Designing a minibinder against a Bacteroidales ABC transporter ATP-binding protein

A site built from β-strands, with helices and charged loops around them, poses a double problem. A binder must cover greasy side chains while finding a partner for each polar group it takes out of water. Here the target is an ABC transporter ATP-binding protein from Bacteroidales, possibly a single domain of it.

Target sequence: VTELIGLGRSPYTGFWGTLSKEDKAVVNDSISLVGISHLAHRMVHTLSDGERQKVMIAKALAQETPVIYLDEPTAFLDFPSKVEMMQLLHRLSRQTDKTIFLSTHDLELALQIADKIWLMDKVNGVTIGTPEDLSLNGSLSNFFARKGITFDLETGLFRVTNEYTGEIRLVGHGQKYAMVRKALQRNGILANRNVESESYIETGDLKGDGSLVLHSPGKKTIMVKNIETLLELMTDAVGAEL

Starting binder: GKKGSGGYLRAVFIGDSSALERLLREYFSSLIEELDDDDDDDDFEARIKRRLEEAMEALIEEAEERARRNR

Co-folded model of the target and the binder:
């Protein structure tokens, strides 16, 4: 690991590529900044993808350039590792006063951490702004105008667009209401407090065992323990969608 | 209707990018005009990334040159 990071000193090494005391100090500082001192004596082939990517960042830091370019640095990481990587890059930029420029397809994460975003395409050219300015001026919505993907201004997140074939009134508040609504809407059922339907679902968000209640005219109420069971019931009841 | 949004790149900056923004904006405006032919291919992103790498190499080389002169 230390040897690979030392290759970042190649612009400064002599004819034989030997690391001076100053070169070794920069390499050690880069290892410390990235937080991989425990990996310094490990062989690179024994590292996870996330660990390997951190070694490559340390190598780039050892070059001592004002700008660091990274090509898709999170592409093969699981989500917790992607978050850790982007937080690391943010911290490093602040600690070293360097600009980190990167390409990424993880735009939702970039919107939370980046200082500036560049959107580049053949039609619109280059659009630059803070995440917040691009959200407010409609650039993100316009840039990602694909069927099935919309930008939600209230949350600042991209959402899958639902097509509704049914509807039901949903009664409740808070997180339980929101989760039930999300599940029903994913299944093509528009659900909110304003739907005019004779049947309705009560989330029971105050007291109780977390049960959900389906009210239907002229029938006994049906109580279900969780959202999975509710969806099974709703899917069977709307079997005409088959 | 509208043509698809094929051939796009998302780039992210962490830290101060003011000087780099001006340089890269001019560079990409020129690049996009060069690619405005009948080219609907999937390599727009790859071409942009290659040009970014070239620009970064030039910037690094200039910074190294300045460091040598100040010593």
């Amino acid at each position: 690991v230390t040897e690979l990071i030392g290759l970042g000193r190649s612009p400064y090494t002599g004819f034989w590529g030997t690391l001076s005391k100053e070169d070794k100090a920069v390499v050690n500082d880069s290892i410390s900044l990235v937080g991989i001192s425990h990996l310094a004596h490990r062989m690179v082939h024994t590292l996870s993808d996330g660990e390997r990517q951190k070694v490559m960042i340390a190598k780039a830091l050892a070059q001592e350039t004002p700008v660091i370019y990274l090509d898709e640095p999170t592409a093969f990481l699981d989500f917790p590792s992607k978050v850790e990587m982007m937080q690391l890059l943010h911290r490093l930029s602040r600690q070293t006063d360097k600009t980190i420029f990167l390409s990424t397809h993880d735009l939702e994460l970039a919107l939370q951490i980046a200082d500036k975003i560049w959107l580049m395409d053949k039609v619109n050219g280059v659009t630059i702004g803070t995440p917040e300015d691009l959200s407010l001026n409609g650039s993100l919505s316009n840039f990602f105008a694909r069927k099935g993907i919309t930008f939600d201004l209230e949350t600042g997140l991209f959402r899958v667009t639902n097509e509704y074939t049914g509807e039901i009134r949903l009664v409740g508040h808070g997180q339980k209401y929101a989760m039930v609504r999300k599940a029903l809407q994913r299944n093509g059922i528009l659900a909110n407090r304003n739907v005019e339907s004779e049947s309705y679902i009560e989330t029971g968000d105050l007291k109780g065992d977390g049960s959900l209640v389906l009210h239907s005219p002229g029938k006994k109420t049906i109580m279900v323990k969780n959202i999975e069971t509710l969806l099974e019931l709703m899917t069977d009841a709307v079997g005409a969608e088959l | 209707g509208k043509k698809g949004s094929g051939g796009y790149l998302r780039a992210v900056f962490i830290g101060d990018s003011s000087a780099l923004e001006r340089l890269l904006r001019e560079y990409f405006s020129s690049l996009i005009e060069e690619l405005d032919d009948d080219d609907d291919d999937d390599d727009f992103e790859a071409r942009i990334k290659r040009r970014l790498e070239e620009a970064m190499e030039a910037l690094i080389e200039e910074a190294e040159e300045r460091a040598r002169r100040n010593r």

All structures are predicted, and every outcome comes from comparing computed assessments of the interface, with nothing measured. Each mutant is built on and judged against the best design so far, called the template. Changes always refer to binder residues.

Mutant 1. The changes are V12I in the binder's strand, E21V in its first helix and E64L in its second. The starting design has no reliable placement on the target, so the old residues have no assignable contacts. The mutant is inferior by the score. It too lacks a credible pose, leaving no contacts to explain the difference.

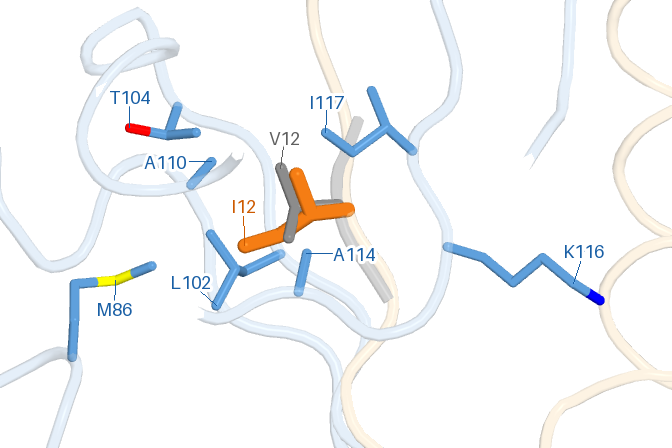
V12I near target L102, A110 and A114, with the old side chain gray, the new one orange and target residues blue. The close-ups each come from a single predicted structure, whose polar contacts are dashed; some don't hold up in repeat predictions, and the text doesn't count them.

Mutant 2. F13Q replaces an aromatic ring in the still unplaced strand with an amide. This is a predicted gain and becomes the template. The binder now docks convincingly: Q13 lies against target T99 and K116, makes backbone hydrogen bonds with D115 and K116, and hydrogen-bonds to W118. A slim polar side chain probably satisfies groups here that a ring cannot.

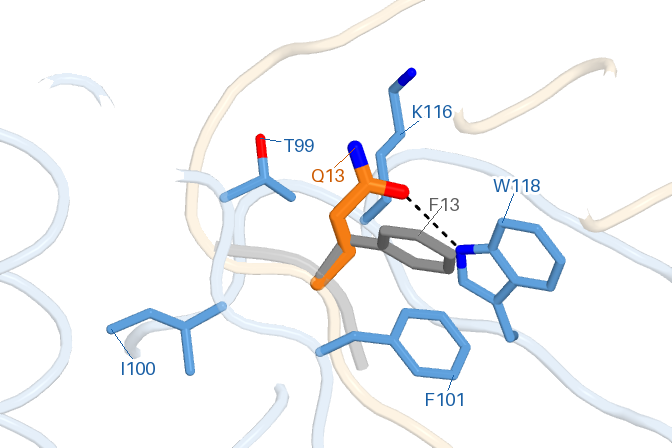
F13Q with target T99, K116 and W118.

Mutant 3. A11Y enlarges a strand residue that touches target F101 and pairs with the W118 backbone, while D41Q alters a second-helix residue salt-bridged to target K122. The score is essentially unchanged, and the template stays. Y11 reaches target Y69, L102, S103 and M120 as well, but the K122 bridge disappears, as does one between binder K49 and target E72. Added packing may be offset by lost charge pairs.

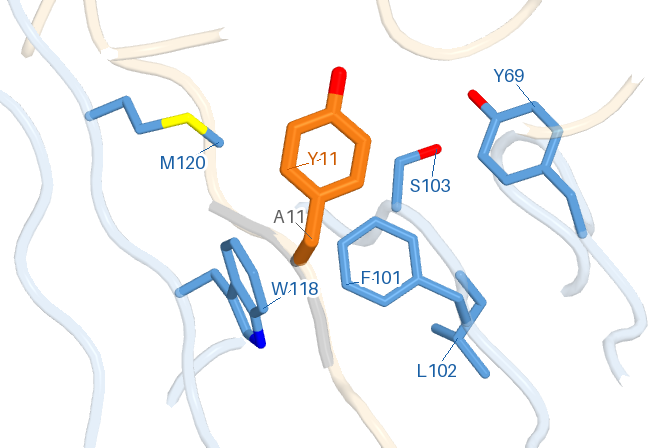
A11Y with target Y69, F101, S103 and M120.

Mutant 4. A11M and D41N revisit those positions, joined by R71M at the binder's end, where arginine only grazes target Y12. The mutant is predicted to bind more tightly, and all three changes carry forward. M11 reaches the same residues as tyrosine did, N41 merely brushes target K122, and M71 has no lasting contact. Flexible methionine may fit this patch more comfortably than a ring, though its contribution is not isolated.

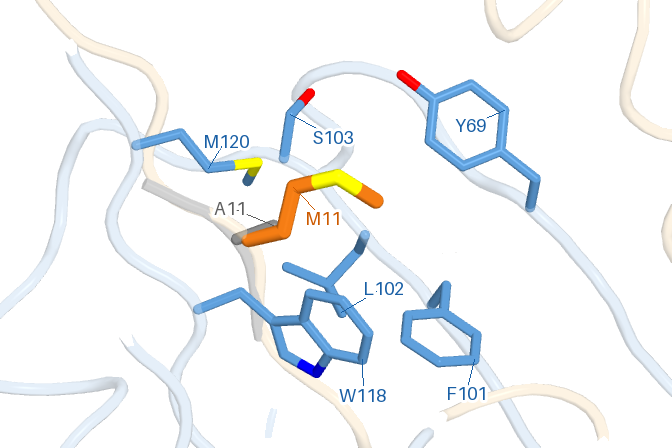
A11M with target Y69, F101, S103 and M120.

Mutant 5. I14V shortens a strand residue nestled against target helix residues L89, H90 and S93, and E45Q neutralizes a second-helix charge close to target E72. The result is a large predicted loss. V14 keeps its backbone hydrogen bonds but no longer reaches target L89, and binder R10 loses its backbone bond to target T104. Underfilling beside the helix plausibly outweighs any relief of charge repulsion.

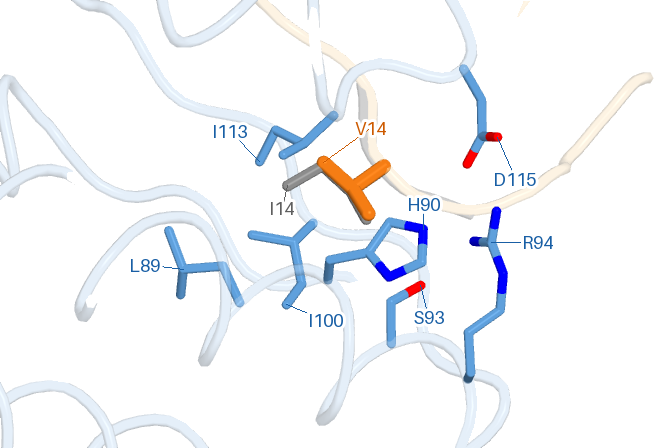
I14V with target L89, H90 and S93.

Mutant 6. E53K reverses a second-helix charge that rests on target Y69, near the like-charged D71. By the model, this mutant is less likely to bind. K53 does form a salt bridge with target D71, but packing on target V67, W118 and L119 is partly lost or rearranged. The local contacts do not explain the outcome, a reminder that a new charge pair guarantees nothing.

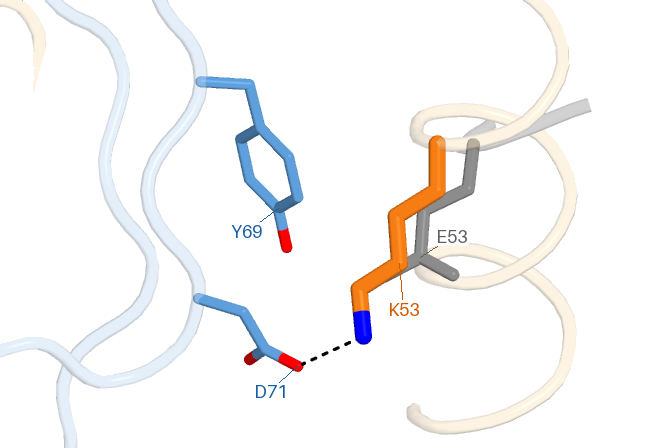
E53K with target Y69 and D71.

Mutant 7. V12F, Q13Y and L20F introduce three rings. V12 touches target L102, A110 and A114, Q13 contacts F101, D115, K116 and W118, and first-helix L20 meets V67. The mutant is far inferior by the score. No dependable pose remains, possibly because the rings crowd the interface.

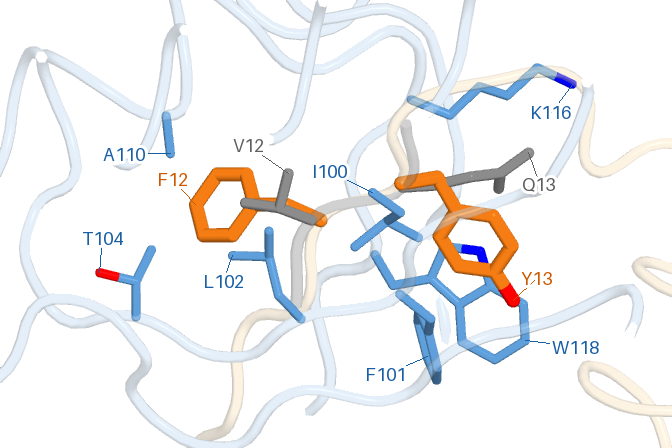
V12F and Q13Y with target F101, L102, A110, K116 and W118.

Mutant 8. Q13Y alone replaces the glutamine that hydrogen-bonds to target W118. Predicted binding is much weaker. The pose again becomes unreliable, so this change suffices to undo docking. Both phenylalanine and tyrosine fare poorly here, suggesting that the position needs a narrow polar group.

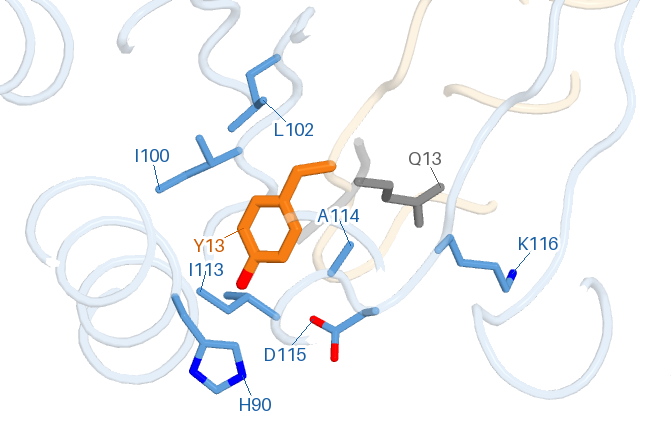
Q13Y with target I100, D115 and K116.

Mutant 9. R10M removes a strand arginine that hydrogen-bonds to target T104 and H105 and touches L119. F28L shrinks a first-helix residue lying on target W118 and M120. The pair is superior by the score and enters the template. M10 retains the backbone bond to target T104 and adds packing with L107, A110 and I117, while L28 keeps both partners. This largely nonpolar pocket probably prefers an uncharged chain, although F28L may also contribute.

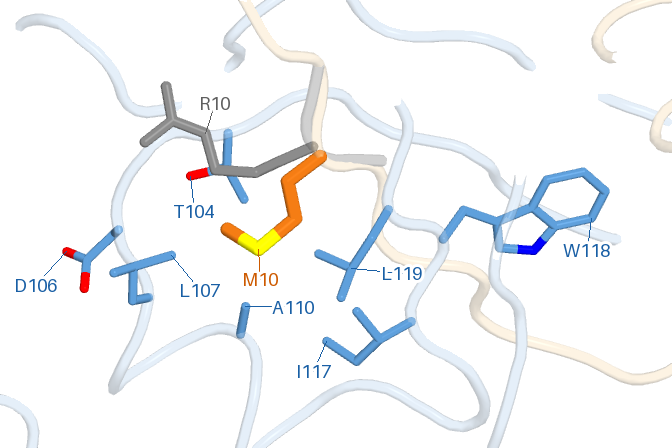
R10M with target T104, L107, A110, I117 and L119.

Mutant 10. L20M, F44W and E53A all lie in the helices. L20 touches target V67, T99 and F101, F44 covers M120 and D121, and E53 sits by Y69 and D71. Together they yield a predicted gain and are kept. W44 extends to target K122, M20 retains V67 and F101, and A53 makes no steady contact. Broader ring coverage and removal of a repulsive charge may both help.

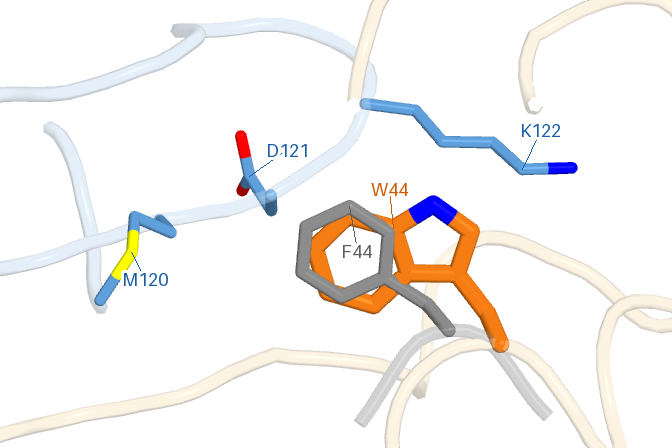
F44W with target M120, D121 and K122.

Mutant 11. Y8P alters a loop residue touching target H105, F143, F144 and K147, and R25L a first-helix residue on W118 and I128. The model rates binding as less likely. P8 holds only the two target phenylalanines, while L25 trades I128 for V126. Proline's small ring probably covers too little of this patch, though either change could be responsible.

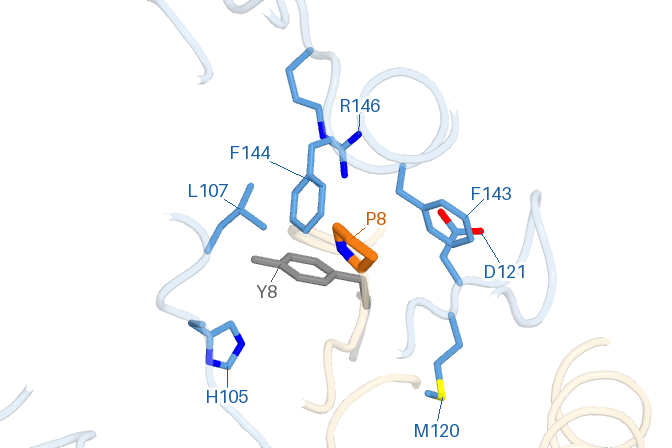
Y8P with target H105, F143 and F144.

Mutant 12. I14L, L23V and R25L come together. I14 packs against target L89, H90, S93 and I113, first-helix L23 has no regular partner, and R25 touches W118 and I128. This is a predicted loss. L14 gives up its packing and backbone hydrogen bond with target S93, whereas L25 keeps its partners and adds V126. Isoleucine's branching may suit the strand better than leucine's.

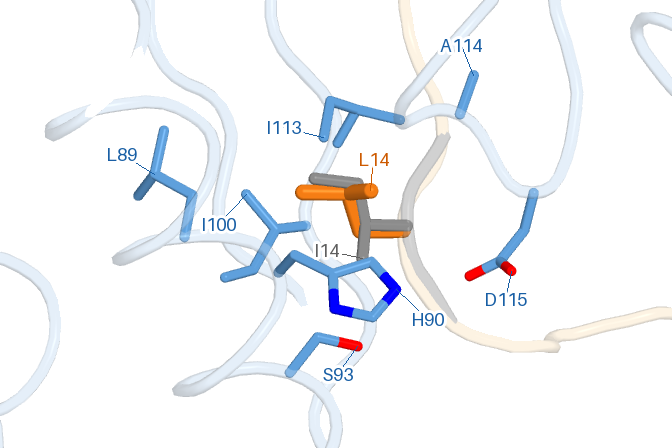
I14L with target L89, H90, S93 and I113.

Mutant 13. Y8P and I14L, at the target's F143 patch and L89 helix respectively, accompany D36N, a first-helix position that hardly touches target K122. The mutant is predicted to bind more weakly. N36 gains a hydrogen bond to the K122 backbone, but contacts with target H105, K147 and S93 are lost at positions 8 and 14. The new bond apparently cannot compensate.

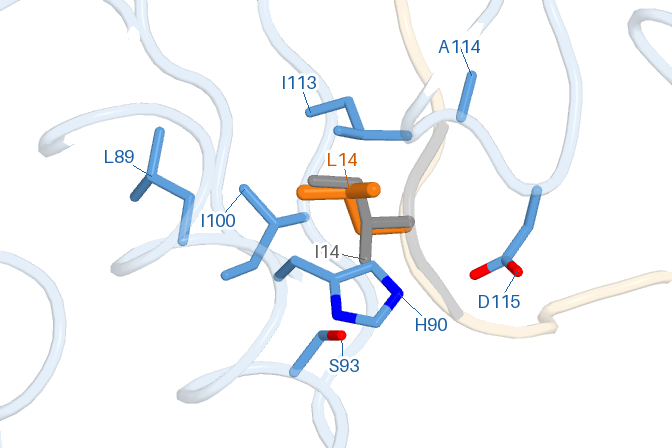
I14L with target L89, S93, I100 and I113.

Mutant 14. Y8P and I14L replace the same two residues, now with D16N in the loop after the strand, whose backbone bonds to target T99. The predicted loss is large. N16 keeps that bond, but P8 again covers less, and L14 packs only on target L89 and H90. The steeper drop could reflect D16N or the absence of D36N.

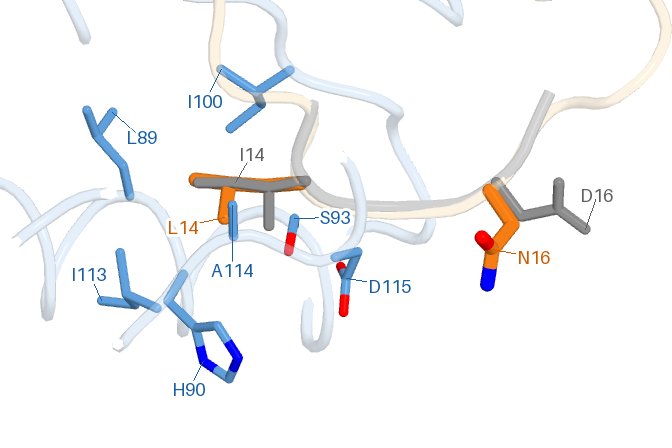
I14L and D16N, with target L89, H90 and I113 among the residues drawn.

Mutant 15. L9N, M10A and E64Q affect the strand and second helix. L9 pairs with target M120, M10 fills the pocket around L107, A110 and I117, and E64 touches P66. By the model, binding is far less likely. N9 keeps its contacts and Q64 shifts to target P11 and T65, but A10 retains only L107 and loses the T104 backbone bond. The emptied pocket is the likeliest cause.

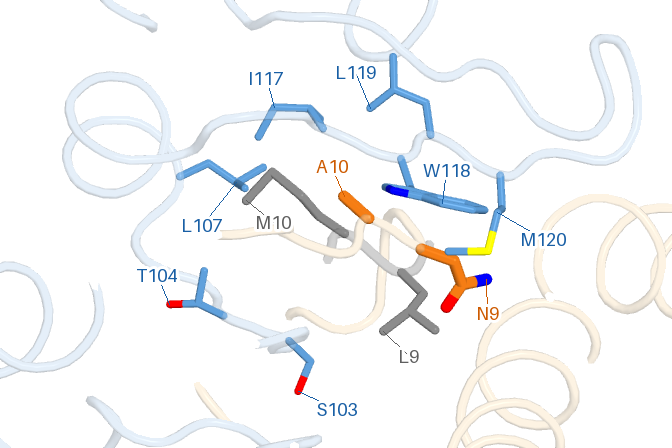
M10A and L9N with target T104, L107, I117, L119 and M120.

The best design overall is mutant 10, which has a confidently modelled interface and is far superior to the start by the score. It carries R10M, A11M, F13Q, L20M, F28L, D41N, F44W, E53A and R71M.

Final binder: GKKGSGGYLMMVQIGDSSAMERLLREYLSSLIEELDDDDDNDDWEARIKRRLAEAMEALIEEAEERARRNM

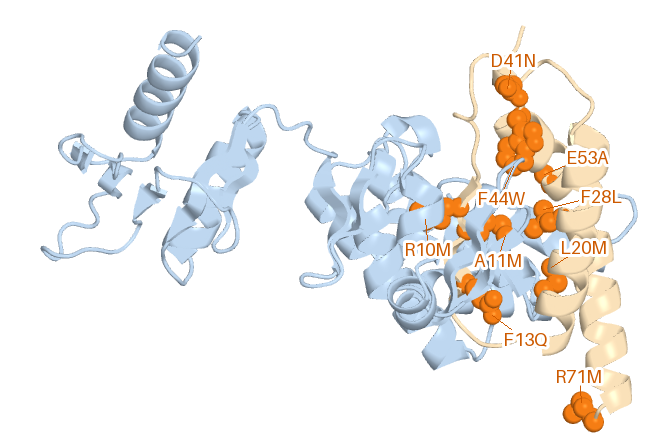
The final complex, with the target pale blue, the binder pale orange and side chains that differ from the start as orange spheres.

The predictions favor an interface carried by binder residues 9 to 14, a strand whose backbone pairs with target I100, L102 and T104 on one side and K116, W118 and M120 on the other. The clearest preference is glutamine at 13. Other preferences rest on grouped changes: tyrosine at 8 for the F143 patch, long nonpolar methionines at 10 and 11, and isoleucine at 14 against the target helix. Nonpolar helix residues at 20, 24, 28 and 44 cover target F101, W118 and M120, while binder E21 pairs with target K116, and binder K49 with target D71 and E72. The predictions argue against aromatic rings at 13 and lysine at 53 and, less directly, against proline at 8, alanine at 10, and valine or leucine at 14.